Designing a nanobody against a Campylobacter mercury transporter

This site on a Campylobacter mercury transporter posed a problem of mixed chemistry: a binder had to cover a largely nonpolar stretch of helix and loop while accommodating two positively charged arginines nearby. All structures and binding outcomes here came from computational predictions of the interface, and none was tested by experiment.

Target sequence: MRKFIIILLFCSSVFANKTYEIKVDGMHCPLCTAMVRGAVLKVKGIIKARATLDDKMLRVEAEDSVEKQSILDAIATTGYKGEFIE

Starting nanobody: EVQLVESGGGVVQPGRSLRLSCAASGFSISSDSMHWVRQAPGKGLEWIGWIETDGTINYNPSLKSLVTISRDDSTNTLYLQMNSLRAEDTAIYYCARLVRPSPDLQIIYWGKGTLVTVSS

Predicted complex (target, then binder):
């Protein structure tokens, strides 16, 4: 009798998305929040982005492979500066 | 088709006034918030102000004494009056329509921009 062992590699089969909170103090207008959100959504691997004016926060859901610097660079194209909150 | 066309830009001397126009088509200019922004050479975008659907106007505090926003619903036109122009007011000036159907969806319609050069 031949035995077949099926090994399930959970780590190689699962990619966890990451959630980031980024402070963007320069967002002082409704158009500012829309611009920052739109710029970040252009980065490959960004799943969702939500910018809120009252706390000047950008909340981003991204694939694990997305570089944090790519998010900061995208925000910078709007003329605003982002700082990650851990 | 939604279009925004700015006009009234050009070369002006320091201390002069200038009125920019933004002619809108494909929508009623009173149906959404309308925005003025500018981009000076080598700088990021600077918001100037916006007018809400109910006519409420909000200005960038740093520019409030120098600019006036108005809207003429009968001609579907947004205006930016600028006074006492300085060299640092040299920029491309854009109007924009911001449509927000939900908290998670924002659509920006940009005008083509009009260049203002303040130079002696």
């Amino acid at each position: 009798m031949r035995k077949f062992i099926i090994i399930l590699l959970f780590c190689s089969s699962v990619f966890a998305n990451k959630t980031y909170e980024i402070k963007v103090d320069g967002m002082h207008c409704p158009l500012c929040t829309a611009m920052v959100r739109g710029a970040v959504l252009k980065v490959k691997g960004i799943i969702k982005a939500r910018a809120t004016l009252d706390d000047k926060m950008l909340r981003v859901e991204a694939e694990d492979s997305v570089e944090k610097q790519s998010i900061l660079d995208a925000i910078a194209t709007t003329g605003y500066k982002g700082e990650f909150i851990e | 088709e939604v279009q925004l066309v700015e006009s009234g830009g050009g070369v002006v001397q320091p201390g002069r006034s200038l009125r920019l126009s933004c002619a809108a088509s494909g929508f009623s200019i009173s149906s959404d918030s309308m925005h003025w922004v500018r981009q000076a050479p080598g700088k990021g975008l600077e918001w100037i102000g916006w007018i809400e659907t109910d006519g409420t106007i909000n200005y960038n505090p740093s520019l409030k004494s120098l600019v006036t926003i108005s809207r003429d619903d009968s001609t579907n036109t947004l205006y930016l009056q600028m006074n006492s122009l300085r060299a640092e007011d040299t920029a491309i000036y854009y109007c924009a329509r911001l449509v927000r159907p939900s908290p998670d969806l924002q659509i920006i319609y940009w005008g083509k921009g009009t260049l203002v050069t303040v130079s002696s």

Numbering runs sequentially along each chain rather than by an antibody scheme, and residues belong to the nanobody unless identified as the target's.

In the starting model, His35 of CDR1, Trp50 of CDR2, and Ala96 and Leu98 of CDR3 gathered around target Pro30 and Leu31. Framework Trp47 lay against target His28, Cys29 and Cys32, while Leu45, Ile108 and Trp110 together covered target Leu31, Ala34 and Met35. Elsewhere in CDR3, Gln106 rested on target Ala34, and Asp104 made a backbone hydrogen bond to target Arg37 and a salt bridge with target Arg50. Each candidate was made from the running best and compared with it.

1. P103E/Q106E left computed binding about the same. Glu106 kept the contact with target Ala34 and added a salt bridge to target Arg37, while Glu103 lost proline's faint contact with target Arg50. Arg100 gained hydrogen bonds to target Pro30 and Thr33, but the new polar contacts brought no net benefit, and the starting design remained the running best.

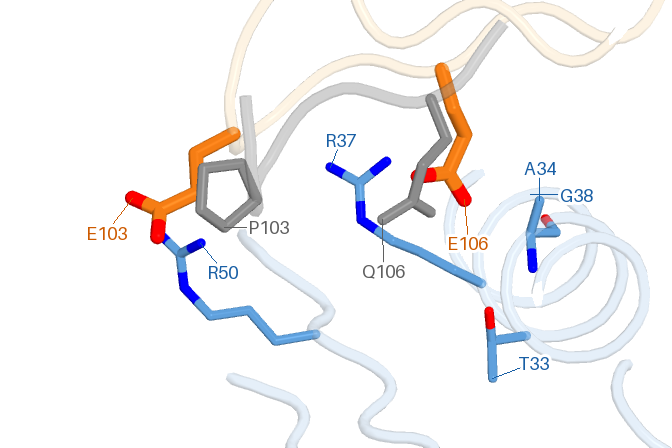
Q106E/P103E near target Ala34, Arg37 and Arg50, with old side chains in gray, new ones in orange and target residues in blue. These views use one predicted model apiece and draw its polar contacts as dashes; the text goes by what most predictions agree on, which may be fewer bonds.

2. H35D/Q106Y was predicted to diminish binding sharply. His35 had lain against target Pro30 and Leu31, and Gln106 against target Ala34, but the candidate could not be placed reliably on the target. A carboxylate beside nonpolar residues may have been costly, although the tyrosine could also have contributed.

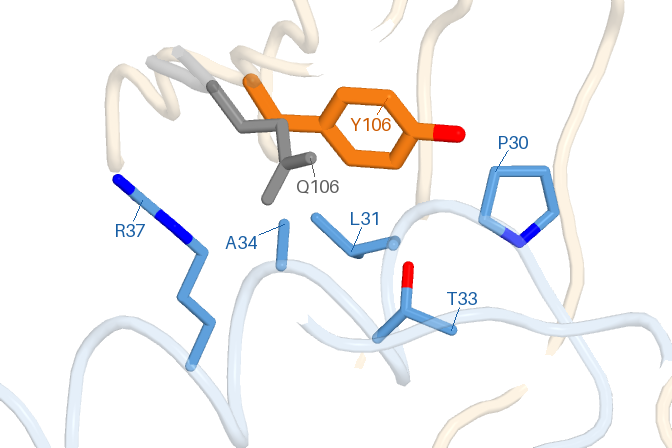
Q106Y beside target Thr33, Ala34 and Arg37.

3. With L98Y/I108L, computed binding went down steeply. Both original side chains had touched target Leu31 and its neighbors, and no dependable model of the new complex emerged. A bulkier ring and a shifted branch point plausibly spoiled a close fit.

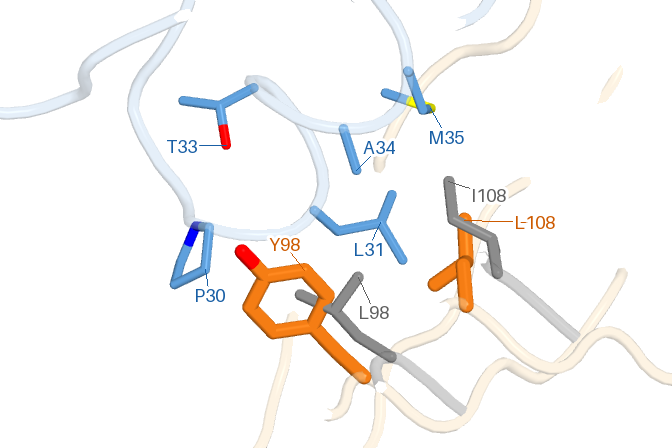
I108L/L98Y around target Pro30, Leu31, Ala34 and Met35.

4. W50F/I108L also sent computed binding far down. Trp50 had covered target Cys29 and Pro30, and Ile108 the adjoining helix; their replacements left the binding geometry uncertain. Both changes preserved nonpolar character, suggesting that size or shape mattered too, though neither was tried alone.

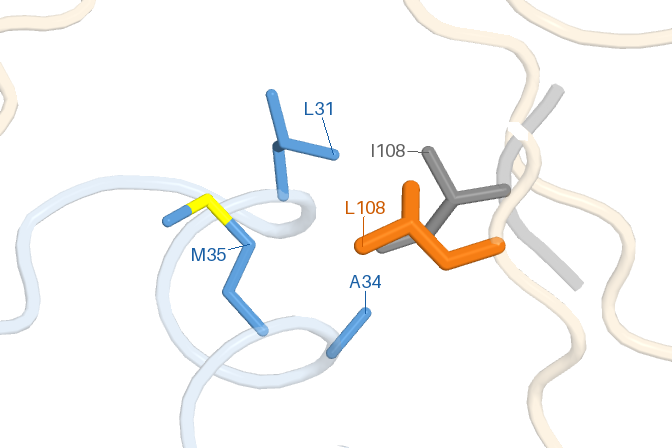
I108L against target Leu31, Ala34 and Met35.

5. L105D/Q106D was predicted to boost binding. Asp106 still rested on target Ala34 and now formed a salt bridge with target Arg37, which residue 105 only grazed before and after. His35 lost contact with target Pro30. Negative charge near the arginine probably helped, although a similar bridge in candidate 1 had brought no gain. This became the running best.

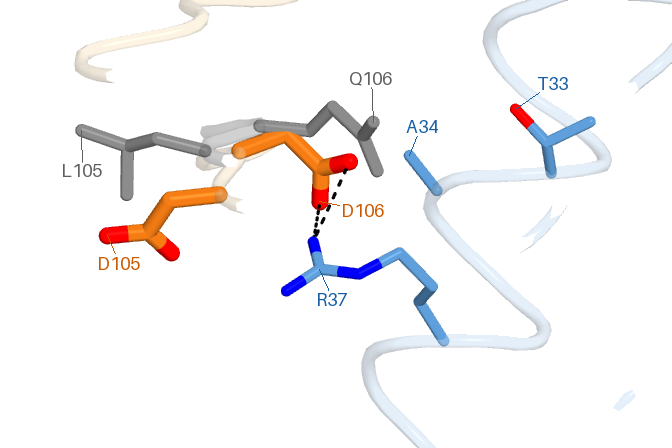
Q106D/L105D near target Thr33, Ala34 and Arg37.

6. Computed binding went down with R100K/D104R. Arg104 retained the backbone hydrogen bond to target Arg37, but replaced the salt bridge to target Arg50 with a close approach of two positive charges. Repulsion was a likely cost, though Lys100 also lost arginine's light contacts with target Pro30 and Thr33.

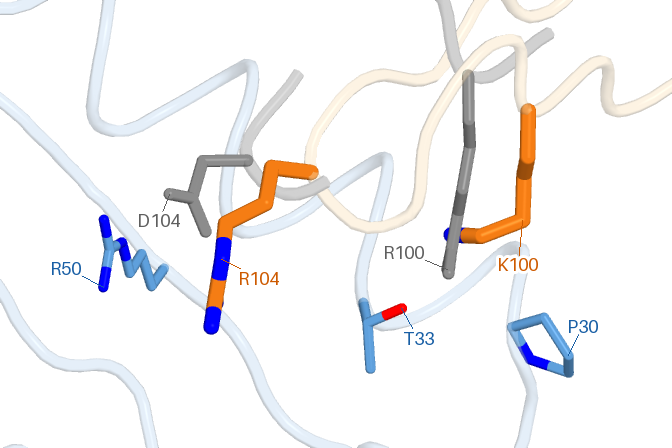
D104R/R100K with target Pro30, Thr33 and Arg50.

7. L98T/D104N/I108V was predicted to diminish binding greatly. The changes shrank two side chains that had flanked target Leu31 and removed the charge paired with target Arg50. Without a trustworthy structure, lost packing and lost attraction both remained possible causes.

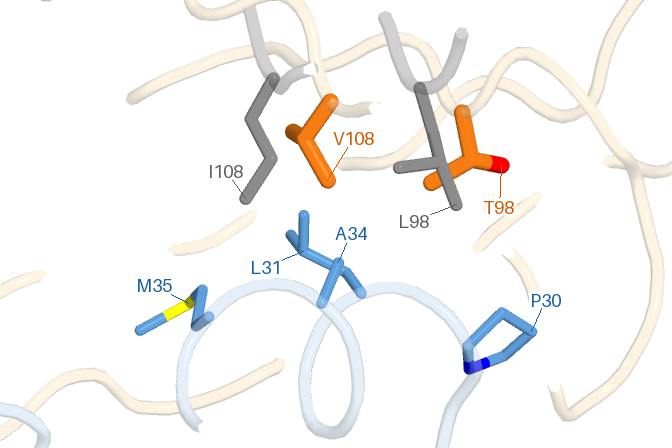
I108V/L98T around target Pro30, Leu31, Ala34 and Met35.

8. R100W/D106E brought computed binding down. Trp100 found no stable partner where arginine had brushed target Pro30 and Thr33. Glu106 preserved both the contact with target Ala34 and the bridge to target Arg37, so the contacts explained little of the decline.

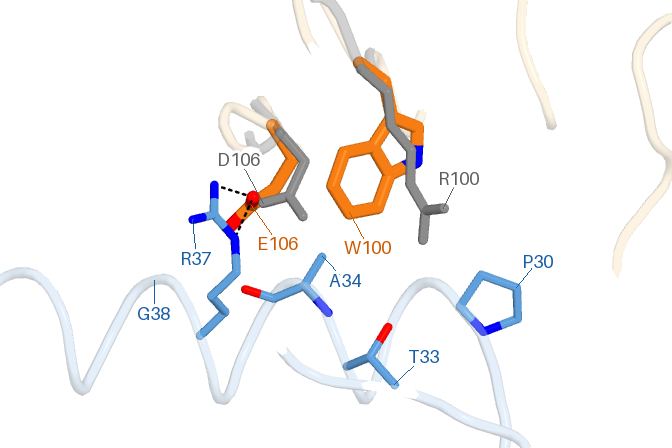
D106E/R100W near target Pro30, Thr33, Ala34 and Arg37.

9. D106E/I107P was likewise predicted to diminish binding. This time Glu106 touched target Ala34 without bridging to target Arg37. Residue 107 had no lasting target contact in either form, but proline restricts the backbone and may have repositioned its neighbors.

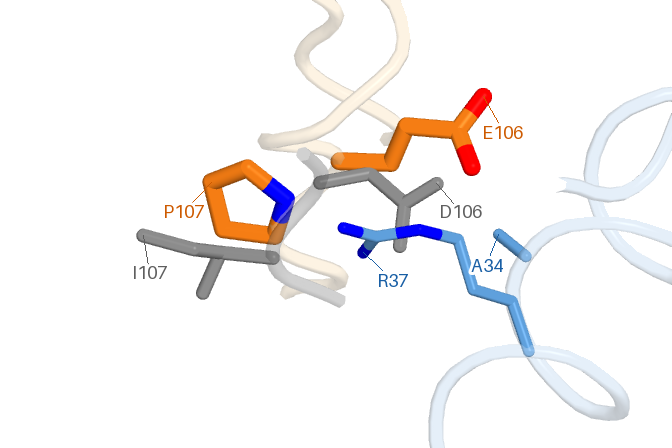
D106E/I107P beside target Ala34 and Arg37.

10. After H35V/D106Y, computed binding went down sharply. The changes removed the histidine lying against target Leu31 and the acid paired with target Arg37, and no reliable bound arrangement was found. As in candidate 2, replacing His35 and introducing Tyr106 could not be judged separately.

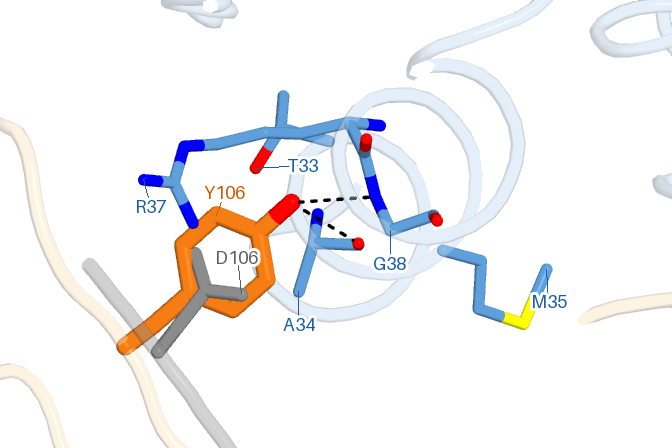
D106Y with target Thr33, Ala34, Met35 and Arg37.

11. Computed binding went up with D105N/I107E. Residue 105 still only grazed target Arg37, and residue 107 still had no steady partner. Elsewhere, Arg100 gained a hydrogen bond to the backbone of target Ala51, Pro103 settled against target Arg50, and His35 regained target Pro30, while Asp104 lost its salt bridge. The benefit seemed indirect, perhaps through a shift of CDR3. Both changes entered the running best.

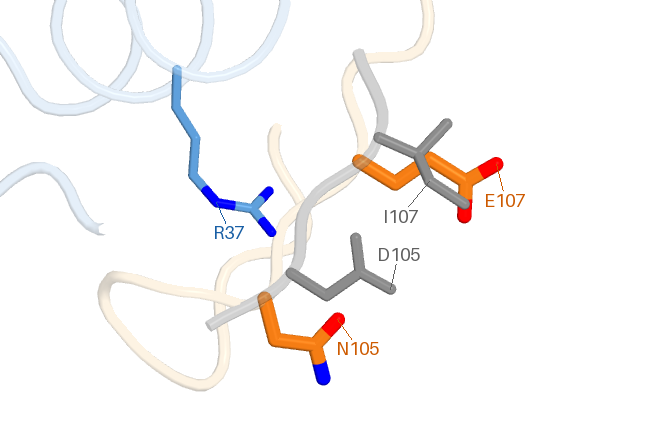
D105N/I107E near target Arg37.

12. R100Y/D106N was predicted to diminish binding severely. Tyr100 lost arginine's hydrogen bonds to target Thr33 and Ala51 and made no steady contact of its own. Asn106 stayed on target Ala34 but held target Arg37 by a hydrogen bond instead of a salt bridge. Together these losses may have loosened the loop.

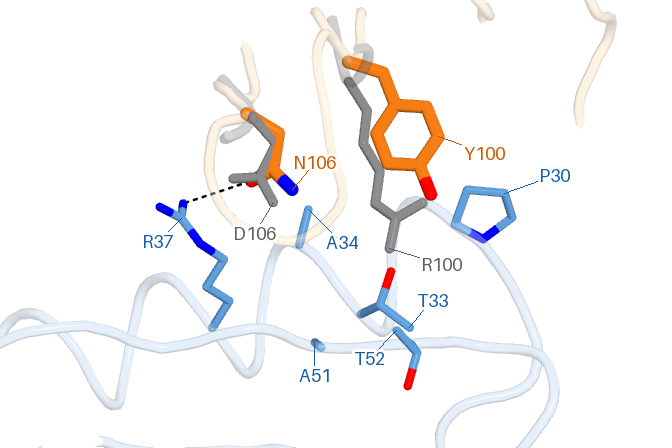
D106N/R100Y among target Thr33, Ala34, Arg37 and Ala51.

13. With P101L/D106N, computed binding went down. Neither proline nor leucine at 101 engaged the target steadily. Asn106 kept target Ala34 but lost all of aspartate's contact with target Arg37, a plausible cause of the decline.

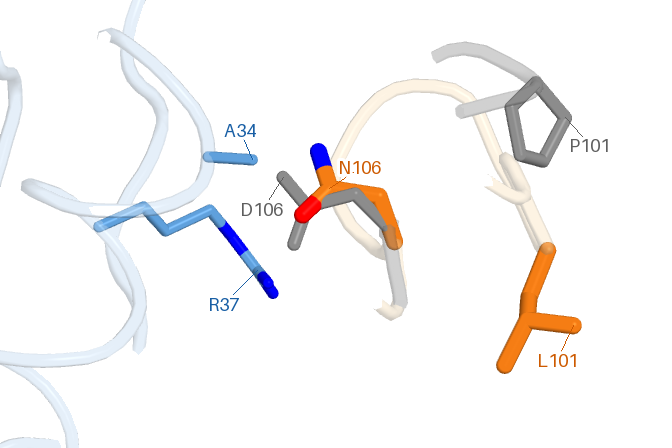
D106N/P101L beside target Ala34 and Arg37.

14. L98I/I108W drove computed binding far down. Leu98 and Ile108 had together covered target Pro30, Leu31, Ala34 and Met35, and the new complex could not be modelled with confidence. Tryptophan's bulk or isoleucine's branching near the backbone may have fitted this surface poorly.

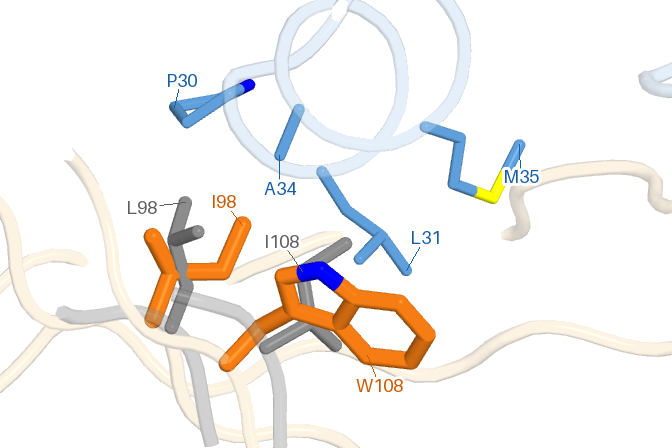
L98I/I108W around target Pro30, Leu31, Ala34 and Met35.

15. P101L/N105D made no appreciable difference to computed binding. Residue 101 remained without a stable partner, and residue 105 stayed at the fringe of target Arg37. Arg100 traded its hydrogen bond to the backbone of target Ala51 for one to that of target Pro30. The changes were not kept.

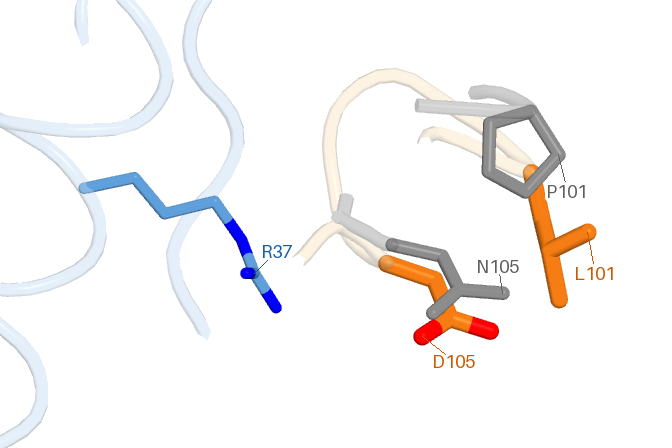
N105D/P101L near target Arg37.

16. R100Y/N105D/D106N was predicted to diminish binding. Tyr100 merely brushed target Pro30 in place of arginine's hydrogen bonds, Asn106 lost target Arg37, and Pro103 lost its backbone hydrogen bond with target Ala51. New salt bridges from Asp105 to target Arg37 and Asp104 to target Arg50 may have made the setback smaller than in candidate 12.

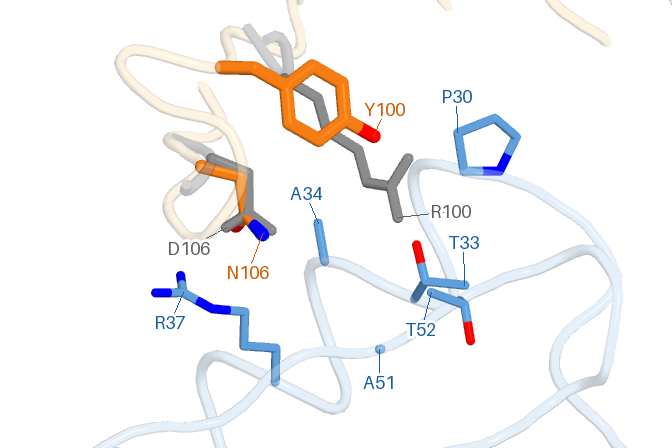
D106N/R100Y with target Pro30, Ala34, Arg37 and Ala51.

17. R100Y/P101L/D106N was predicted to boost binding. Asn106 gave up target Ala34 and the salt bridge, but lay against target Arg37 and hydrogen-bonded to it through both backbone and side chain. Tyr100 only skimmed target Thr33 and Ala51, and Leu101 had no steady contact. Yet Leu101 was the sole difference from candidate 12, and Tyr100 the sole difference from candidate 13, suggesting that the two together reshaped the loop to seat Asn106. This became the running best.

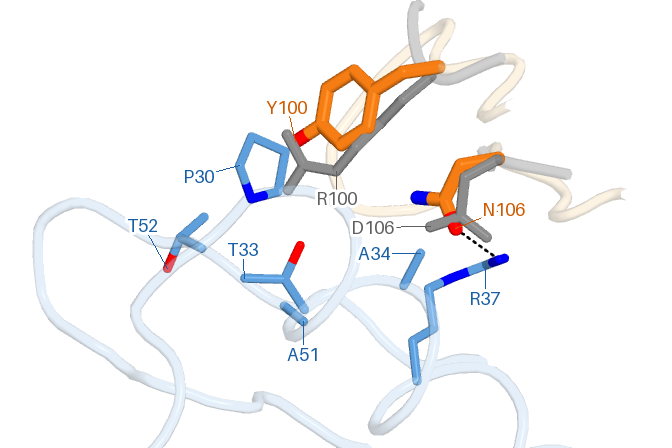
D106N/R100Y near target Thr33, Ala34, Arg37 and Ala51.

18. Computed binding went down steeply with Y100E/P103E/I108Q. Glu100 only grazed target Pro30, and Glu103 kept target Arg50 but lost target Thr52 and the backbone bond with target Ala51. Asn106 slipped from target Arg37 to target Ala34. Gln108 retained isoleucine's contacts and added a hydrogen bond to the backbone of target Ala34. The lost loop contacts, or the cost of an amide in a nonpolar patch, probably outweighed that addition.

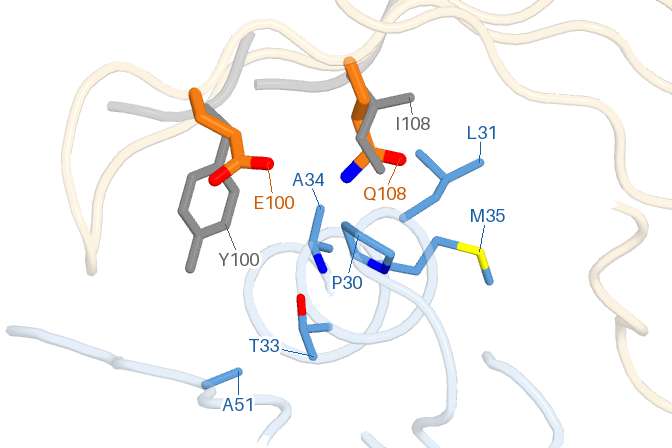
I108Q/Y100E with target Pro30, Leu31, Ala34 and Met35.

Candidate 17 was the best overall, with computed binding far above that of the start. It carried R100Y/P101L/L105N/Q106N/I107E.

Final nanobody: EVQLVESGGGVVQPGRSLRLSCAASGFSISSDSMHWVRQAPGKGLEWIGWIETDGTINYNPSLKSLVTISRDDSTNTLYLQMNSLRAEDTAIYYCARLVYLSPDNNEIYWGKGTLVTVSS

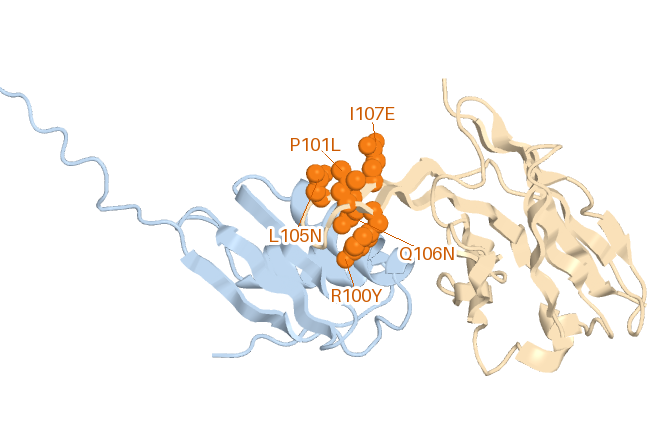
The whole final complex, with the target in pale blue, the nanobody in pale orange and side chains that differ from the start as orange spheres.

The predictions favored keeping a closely fitted, mostly nonpolar surface over the target segment from His28 to Met35. It consisted of rings at His35, Trp47, Trp50 and Trp110 and aliphatic side chains at Leu45, Ala96, Leu98 and Ile108. Every candidate that altered position 35, 50, 98 or 108 fared far worse, even with conservative replacements, although those changes always came with others. The remaining positions in this patch were never varied.

At the polar edge, the predictions favored Pro103 against target Arg50 and Thr52 with a backbone bond to target Ala51, Asp104 beside the two target arginines, and a short polar residue at 106 engaging target Arg37. Aspartate served at 106, whereas asparagine came out ahead only alongside both Tyr100 and Leu101. Loop positions with little direct contact therefore mattered, and extra salt bridges did not ensure a gain. The predictions argued against positive charge facing target Arg50, against combinations that pulled residue 106 away from target Arg37, and most strongly against changing the shape or polarity of the side chains around target Pro30 and Leu31.